Designing a minibinder against a DUF1474 family protein

The target is a DUF1474 family protein from Macrococcus, and the sequence used here may be a single domain of it. The binding site is mostly helical, with nonpolar and aromatic side chains alongside a few charged ones.

Target sequence: MKNEDVIQYIEAVQMKLRAVSQQSYTHLDGIDKALETEWVKENGLALYLMHEFKQDSYITNIVISDIIKDVQSLKEIITNNKKVDSEQLPHRHTTD

The starting binder, 86 residues long: GRRERRREIAALRAEIAEQQAQLRRLRGKTKDPDLREEGTDALLFGGLLIDAIDASGTLNDDQEIVVLRAIVKHHSEVIARLEAAA

Predicted structure:
């Protein structure tokens, strides 16, 4: 029961992270589209601002992606193998 | 001077906000998919440039005015095309 509650909270966090990730990719796609438009490209300051904004948004996107991977790894550890610490521990050598 | 530039920035930002409301209304009435996309792109690029100005912090007032005027100009051009098609 308590582990299932923790898993439910992790899944709620995953939903929020996926939503933020989708927004982050959509934002970056918008920036890329703006960089390709003639009226932005012809205005040097607008072009400069969009390049700078792209760099900041790209870094943000990478960080969000890394957090999603970490949260998924945590969920897998808890869900699939509560005995994941069954690394080369000699369980059979331990006396009761 | 500086006070005059600050007033112009405020006026340009207010004009852009009004243009964006107008773009949303005109896009909603427009059935031509290419014109609807043009309206959507104008809203997107204008918003992104405003966000970029605010996030950058590197532009002085004269530079901000240059970018805001470009946004106003492009919005005006798209509005005119949408109105002509309505």
């Amino acid at each position: 029961m308590k582990n299932e509650d923790v898993i439910q909270y992790i899944e709620a966090v995953q939903m929020k992270l996926r939503a933020v990730s989708q927004q982050s990719y959509t934002h970056l796609d918008g920036i890329d589209k703006a960089l390709e438009t003639e009226w932005v490209k012809e205005n040097g300051l607008a072009l400069y601002l969009m390049h700078e904004f792209k760099q900041d948004s790209y870094i943000t996107n990478i960080v969000i992606s890394d957090i999603i991977k970490d949260v998924q790894s945590l969920k897998e550890i808890i869900t699939n193998n509560k005995k994941v610490d069954s690394e080369q521990l000699p369980h059979r050598h331990t006396t009761d | 001077g500086r006070r005059e530039r600050r007033r112009e920035i405020a006026a340009l930002r207010a004009e852009i906000a009004e243009q964006q409301a107008q773009l949303r209304r005109l896009r909603g009435k427009t059935k031509d998919p290419d014109l609807r996309e043009e309206g959507t792109d104008a809203l997107l690029f204008g918003g992104l440039l405003i966000d970029a100005i605010d996030a950058s912090g590197t532009l002085n007032d004269d530079q901000e005015i240059v970018v805001l005027r470009a946004i106003v100009k492009h919005h005006s051009e798209v509005i005119a095309r949408l109105e002509a098609a309505a």

In the starting model, the binder's second helix lays F45, L48, L49 and A52 against a surface that includes target I31, A34, W39, M50 and F53, while binder E37 and D41 form salt bridges with target K33. From the binder's third helix, Q63, V66 and V67 cover target L45, and binder H74 hydrogen bonds to target W39.

Every structure here is predicted, and every verdict on binding is computed from those models rather than measured. Each round applies replacements to the best design so far, called the incumbent.

Round 1 makes the replacements D41->W and H74->I, and the modelled interface deteriorates sharply. The variant cannot be placed reliably on the target. Tryptophan cannot form the salt bridge with target K33, nor isoleucine the hydrogen bond to target W39, so either loss may be responsible.

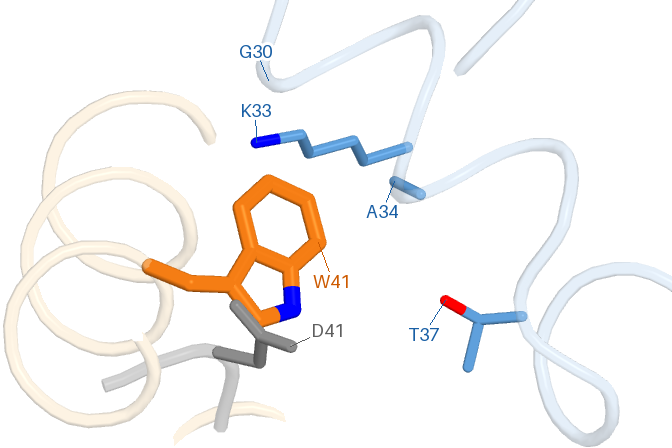
Binder D41->W beside target G30, K33, A34 and T37, with the old side chain gray, the new one orange and target residues blue. The close-ups each come from a single predicted structure, whose polar contacts are dashed; the text follows the consensus of the predictions, so the two can differ.

Round 2 pairs I53->R with A70->Q, which is expected to hurt badly. In the incumbent, I53 grazes target L49, and A70 grazes target W39 and N43. A charge beside leucine could be unfavorable, but there is no trustworthy model of the new complex to check.

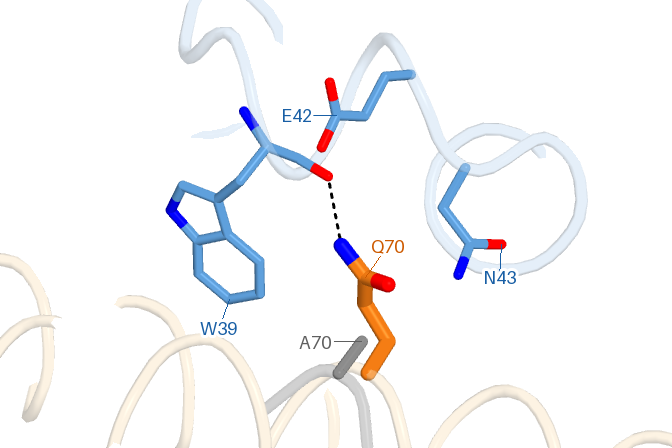
Binder A70->Q near target W39, E42 and N43.

With E37->N, A52->S and A70->S in round 3, the modelled interface deteriorates greatly. The binding arrangement is again uncertain. Possible costs are the charge removed near target K33 and the hydroxyl added where binder A52 meets the nonpolar target L49 and F53.

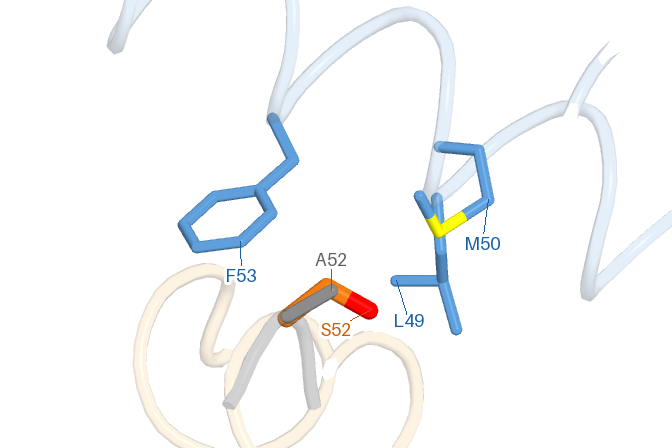
Binder A52->S against target L49, M50 and F53.

Round 4 tries E37->D and D41->F, a pair expected to hurt severely. Both original acids pair with target K33, and now one is shortened and the other removed. Poorer charge pairing is a plausible cause, though the new contacts cannot be assigned.

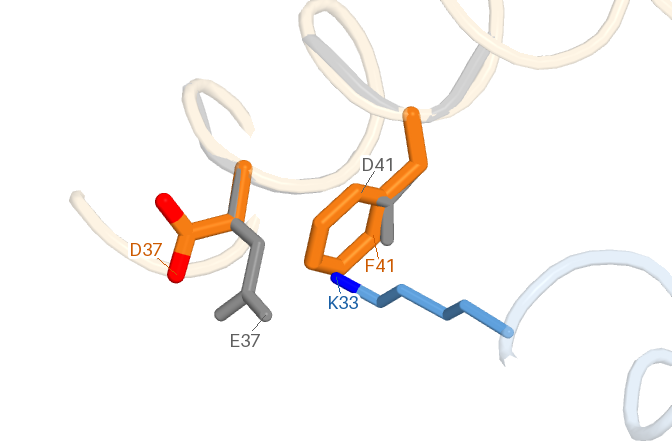
Binder D41->F and E37->D near target K33, with the variant laid onto the earlier design's pose.

Round 5 introduces L44->R and H74->R, and the modelled interface deteriorates steeply. No dependable docking emerges. Binder L44 only skims target G30, whereas H74 both rests on and hydrogen bonds to target W39, making the histidine the likelier loss.

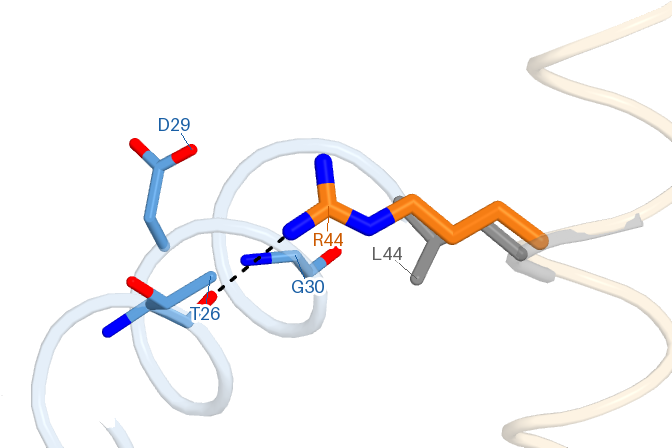
Binder L44->R near target T26, D29 and G30.

In round 6, with F45->I and R81->K, the modelled interface improves. Binder I45 keeps the phenylalanine's contacts with target A34, T37 and W39 but no longer leans on target K33. Binder position 81 has no consistent contact before or after. A compact branched side chain may fit this patch better, although the two replacements are not tested separately. Both carry forward into the new incumbent.

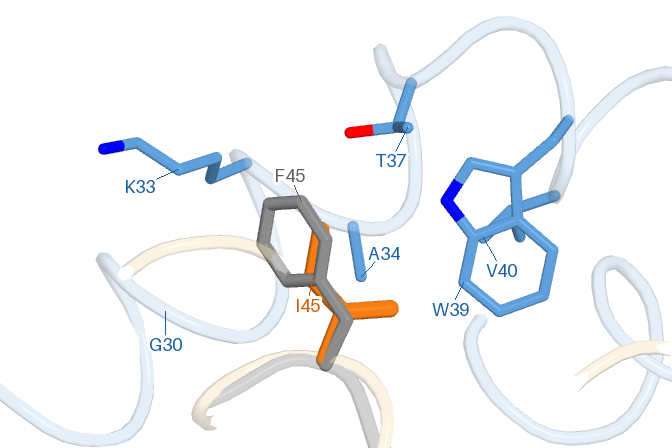
Binder F45->I among target K33, A34, T37 and W39.

Round 7 combines L44->K with T58->F and is expected to hurt. Binder K44 still brushes target G30 but loses leucine's faint contact with target K33. In the binder's loop, F58 loses threonine's light touch on target Y48 and E52. Such marginal contacts do not clearly explain the result.

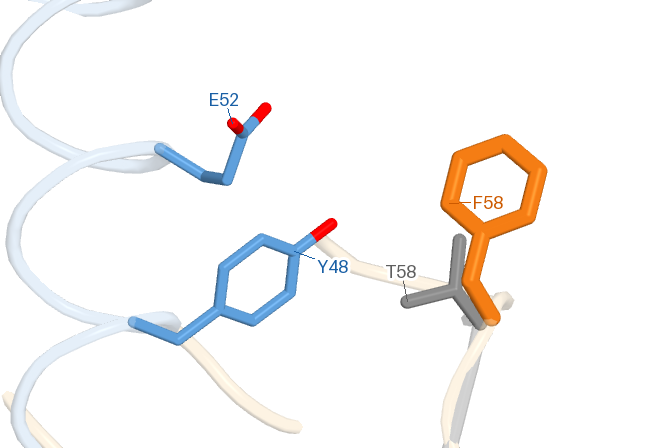
Binder T58->F near target Y48 and E52.

L44->V and I53->L, in round 8, leave the modelled interface about level. Binder V44 remains peripheral, L53 sits more fully on target L49, and binder L59 reaches target Y48. Extra contact does not guarantee a better prediction, and the incumbent stays.

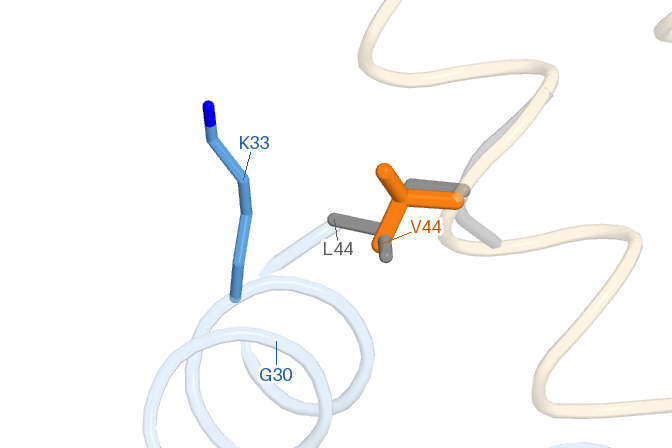
Binder L44->V beside target G30 and K33.

Round 9 brings A10->R and Q63->D, which together are expected neither to help nor to hurt. Binder position 10, in the first helix, has no lasting target contact, and D63 lies against target L45 as the glutamine does. Neither is kept.

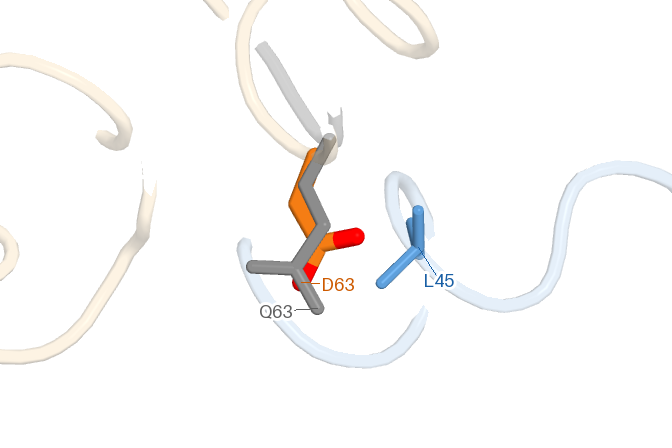
Binder Q63->D against target L45.

Round 10 makes A52->E, S56->T and A70->V, and the modelled interface deteriorates. Binder E52 still meets target L49 and F53 but brings its negative charge close to target D56. That repulsion may outweigh the fuller contact of binder V70 with target W39 and N43. Binder T56 only grazes the target.

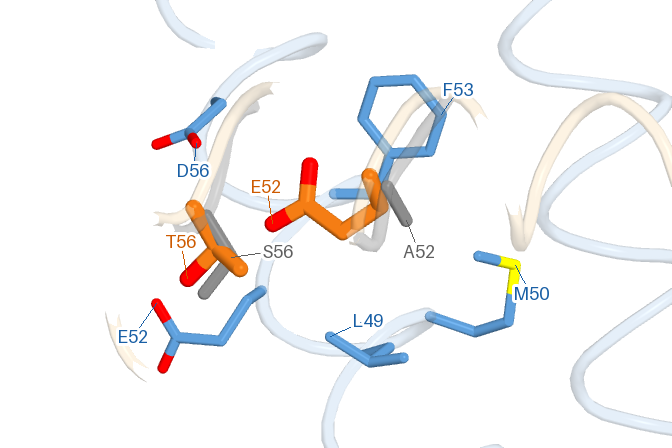
Binder A52->E and S56->T near target L49, E52, F53 and D56.

E37->F, D41->W and L49->I make up round 11 and are expected to hurt greatly. Binder W41 gains a hydrogen bond to target T37 but gives up the salt bridge with target K33, and binder F37 finds no stable partner. Binder I49 keeps target W39 and M50 while losing target A46. Both charge and shape may contribute.

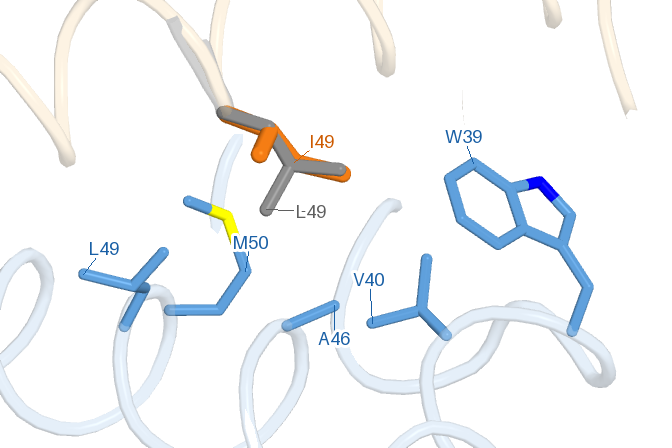
Binder L49->I among target W39, A46 and M50.

Under A52->I and S56->T in round 12, the modelled interface deteriorates sharply. Binder I52 adds target M50 to the alanine's contacts, but binder D51 comes off target F53, and T56 loses the serine's faint contacts. One reading is that extra bulk at binder position 52 disturbs how the helix sits.

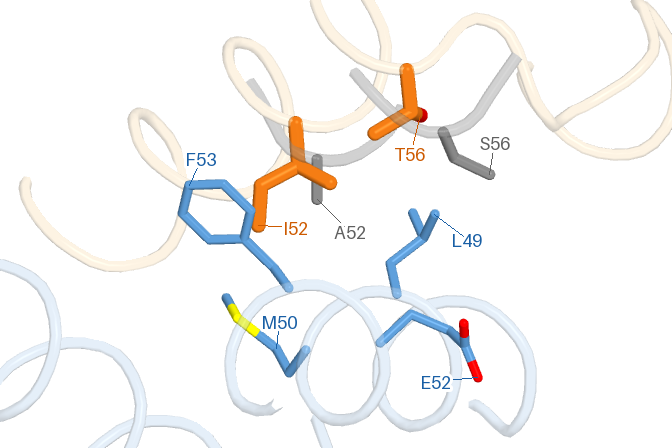
Binder A52->I and S56->T near target L49, M50, E52 and F53.

Round 13 tests A70->M with I71->S, a combination expected to hurt badly. Binder M70 engages target W39 and N43 more than alanine does, but S71 hardly reaches the tryptophan that I71 lies against in the incumbent. Losing that nonpolar cover may be the cost, or methionine may fit poorly.

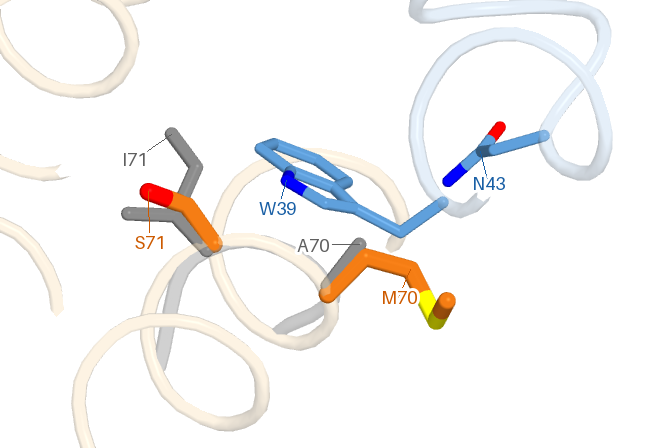
Binder A70->M and I71->S beside target W39 and N43.

In round 14, L59->F and H74->L make the modelled interface deteriorate greatly. Binder F59 extends the loop's contact from target L49 to target L45 and Y48. Binder L74 still touches target W39, but without the hydrogen bond. Together with rounds 1 and 5, this suggests that the bond matters, although H74 is never replaced alone.

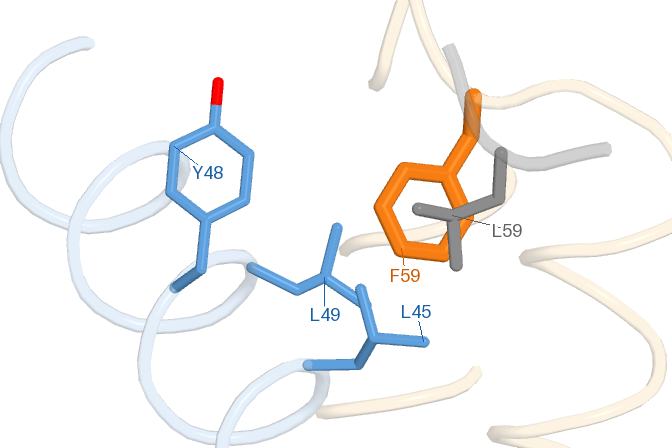
Binder L59->F against target L45, Y48 and L49.

Round 15 applies L44->W and L59->M, and the modelled interface holds roughly steady. Binder W44 spreads over target T26, D29, G30 and K33, and binder M59 stays on target L49. The gain may be offset as binder L48 leaves target M50 and binder V67 trades target L49 for A46. The incumbent remains.

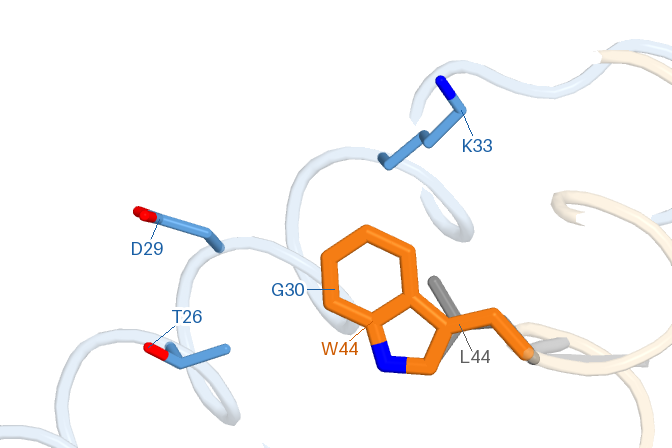
Binder L44->W over target T26, D29, G30 and K33.

L44->R and I45->T, in round 16, are expected to make little difference and are not kept. Binder T45 retains target A34 and W39 but loses target T37. Binder R44 approaches the like charge of target K33, and the salt bridge from binder D41 disappears. That bridge alone therefore seems insufficient to explain the earlier results at position 41.

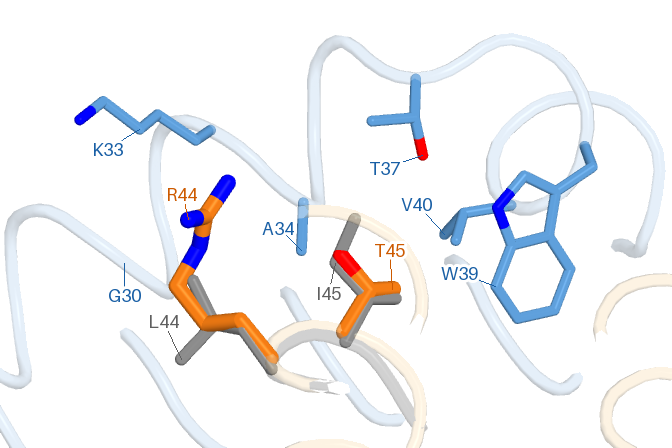
Binder I45->T and L44->R near target K33, A34, T37 and W39.

Round 17 makes Q63->G, A70->H and H75->Y, and the modelled interface improves. Where alanine only grazes, binder H70 settles against target W39 and N43 and hydrogen bonds to the W39 backbone. Binder G63 largely releases target L45, which binder L59 now reaches, and binder Y75 has no consistent contact. Valine and methionine at position 70 touch the same residues without that bond, so it may be the useful addition, though no variant isolates it. All three replacements carry forward.

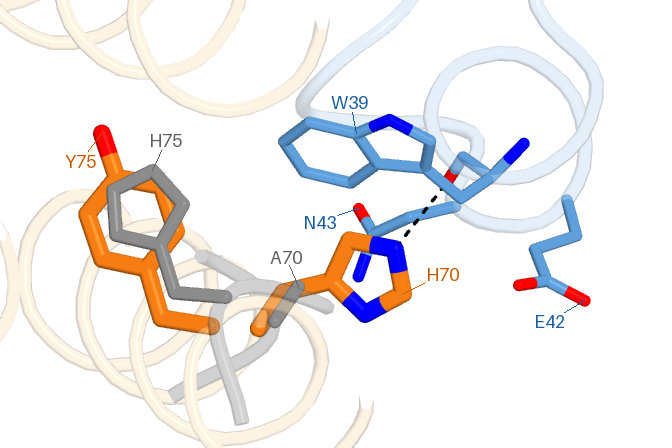
Binder A70->H and H75->Y, shown with target W39, E42 and N43.

The best design overall is the round 17 incumbent, carrying F45->I, Q63->G, A70->H, H75->Y and R81->K. Its interface is modelled with confidence and improves greatly on that of the starting binder.

Final sequence: GRRERRREIAALRAEIAEQQAQLRRLRGKTKDPDLREEGTDALLIGGLLIDAIDASGTLNDDGEIVVLRHIVKHYSEVIAKLEAAA

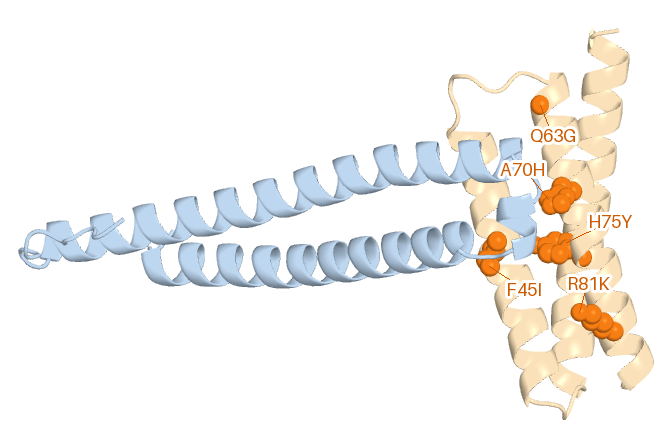
The final complex, with the target pale blue, the binder pale orange and side chains that differ from the start as orange spheres.

For this target, the predictions favor surrounding target W39 with both nonpolar contact and hydrogen bonds: isoleucine and leucine at binder positions 45 and 49, and histidines at 70 and 74. They favor aliphatic side chains at binder positions 53, 59, 66 and 67 over target L45 and L49, with binder L48 on target G30 and I31. They also favor a small alanine at binder position 52, facing target F53, and an aspartate at binder position 41, near target K33. Binder positions 44 and 63 appear more tolerant.

The predictions disfavor designs with an aromatic residue at binder position 41, a polar, charged or bulky one at 52, serine at 71, or loss of the histidine at 74. Because every round changes several residues, each of these preferences remains an inference.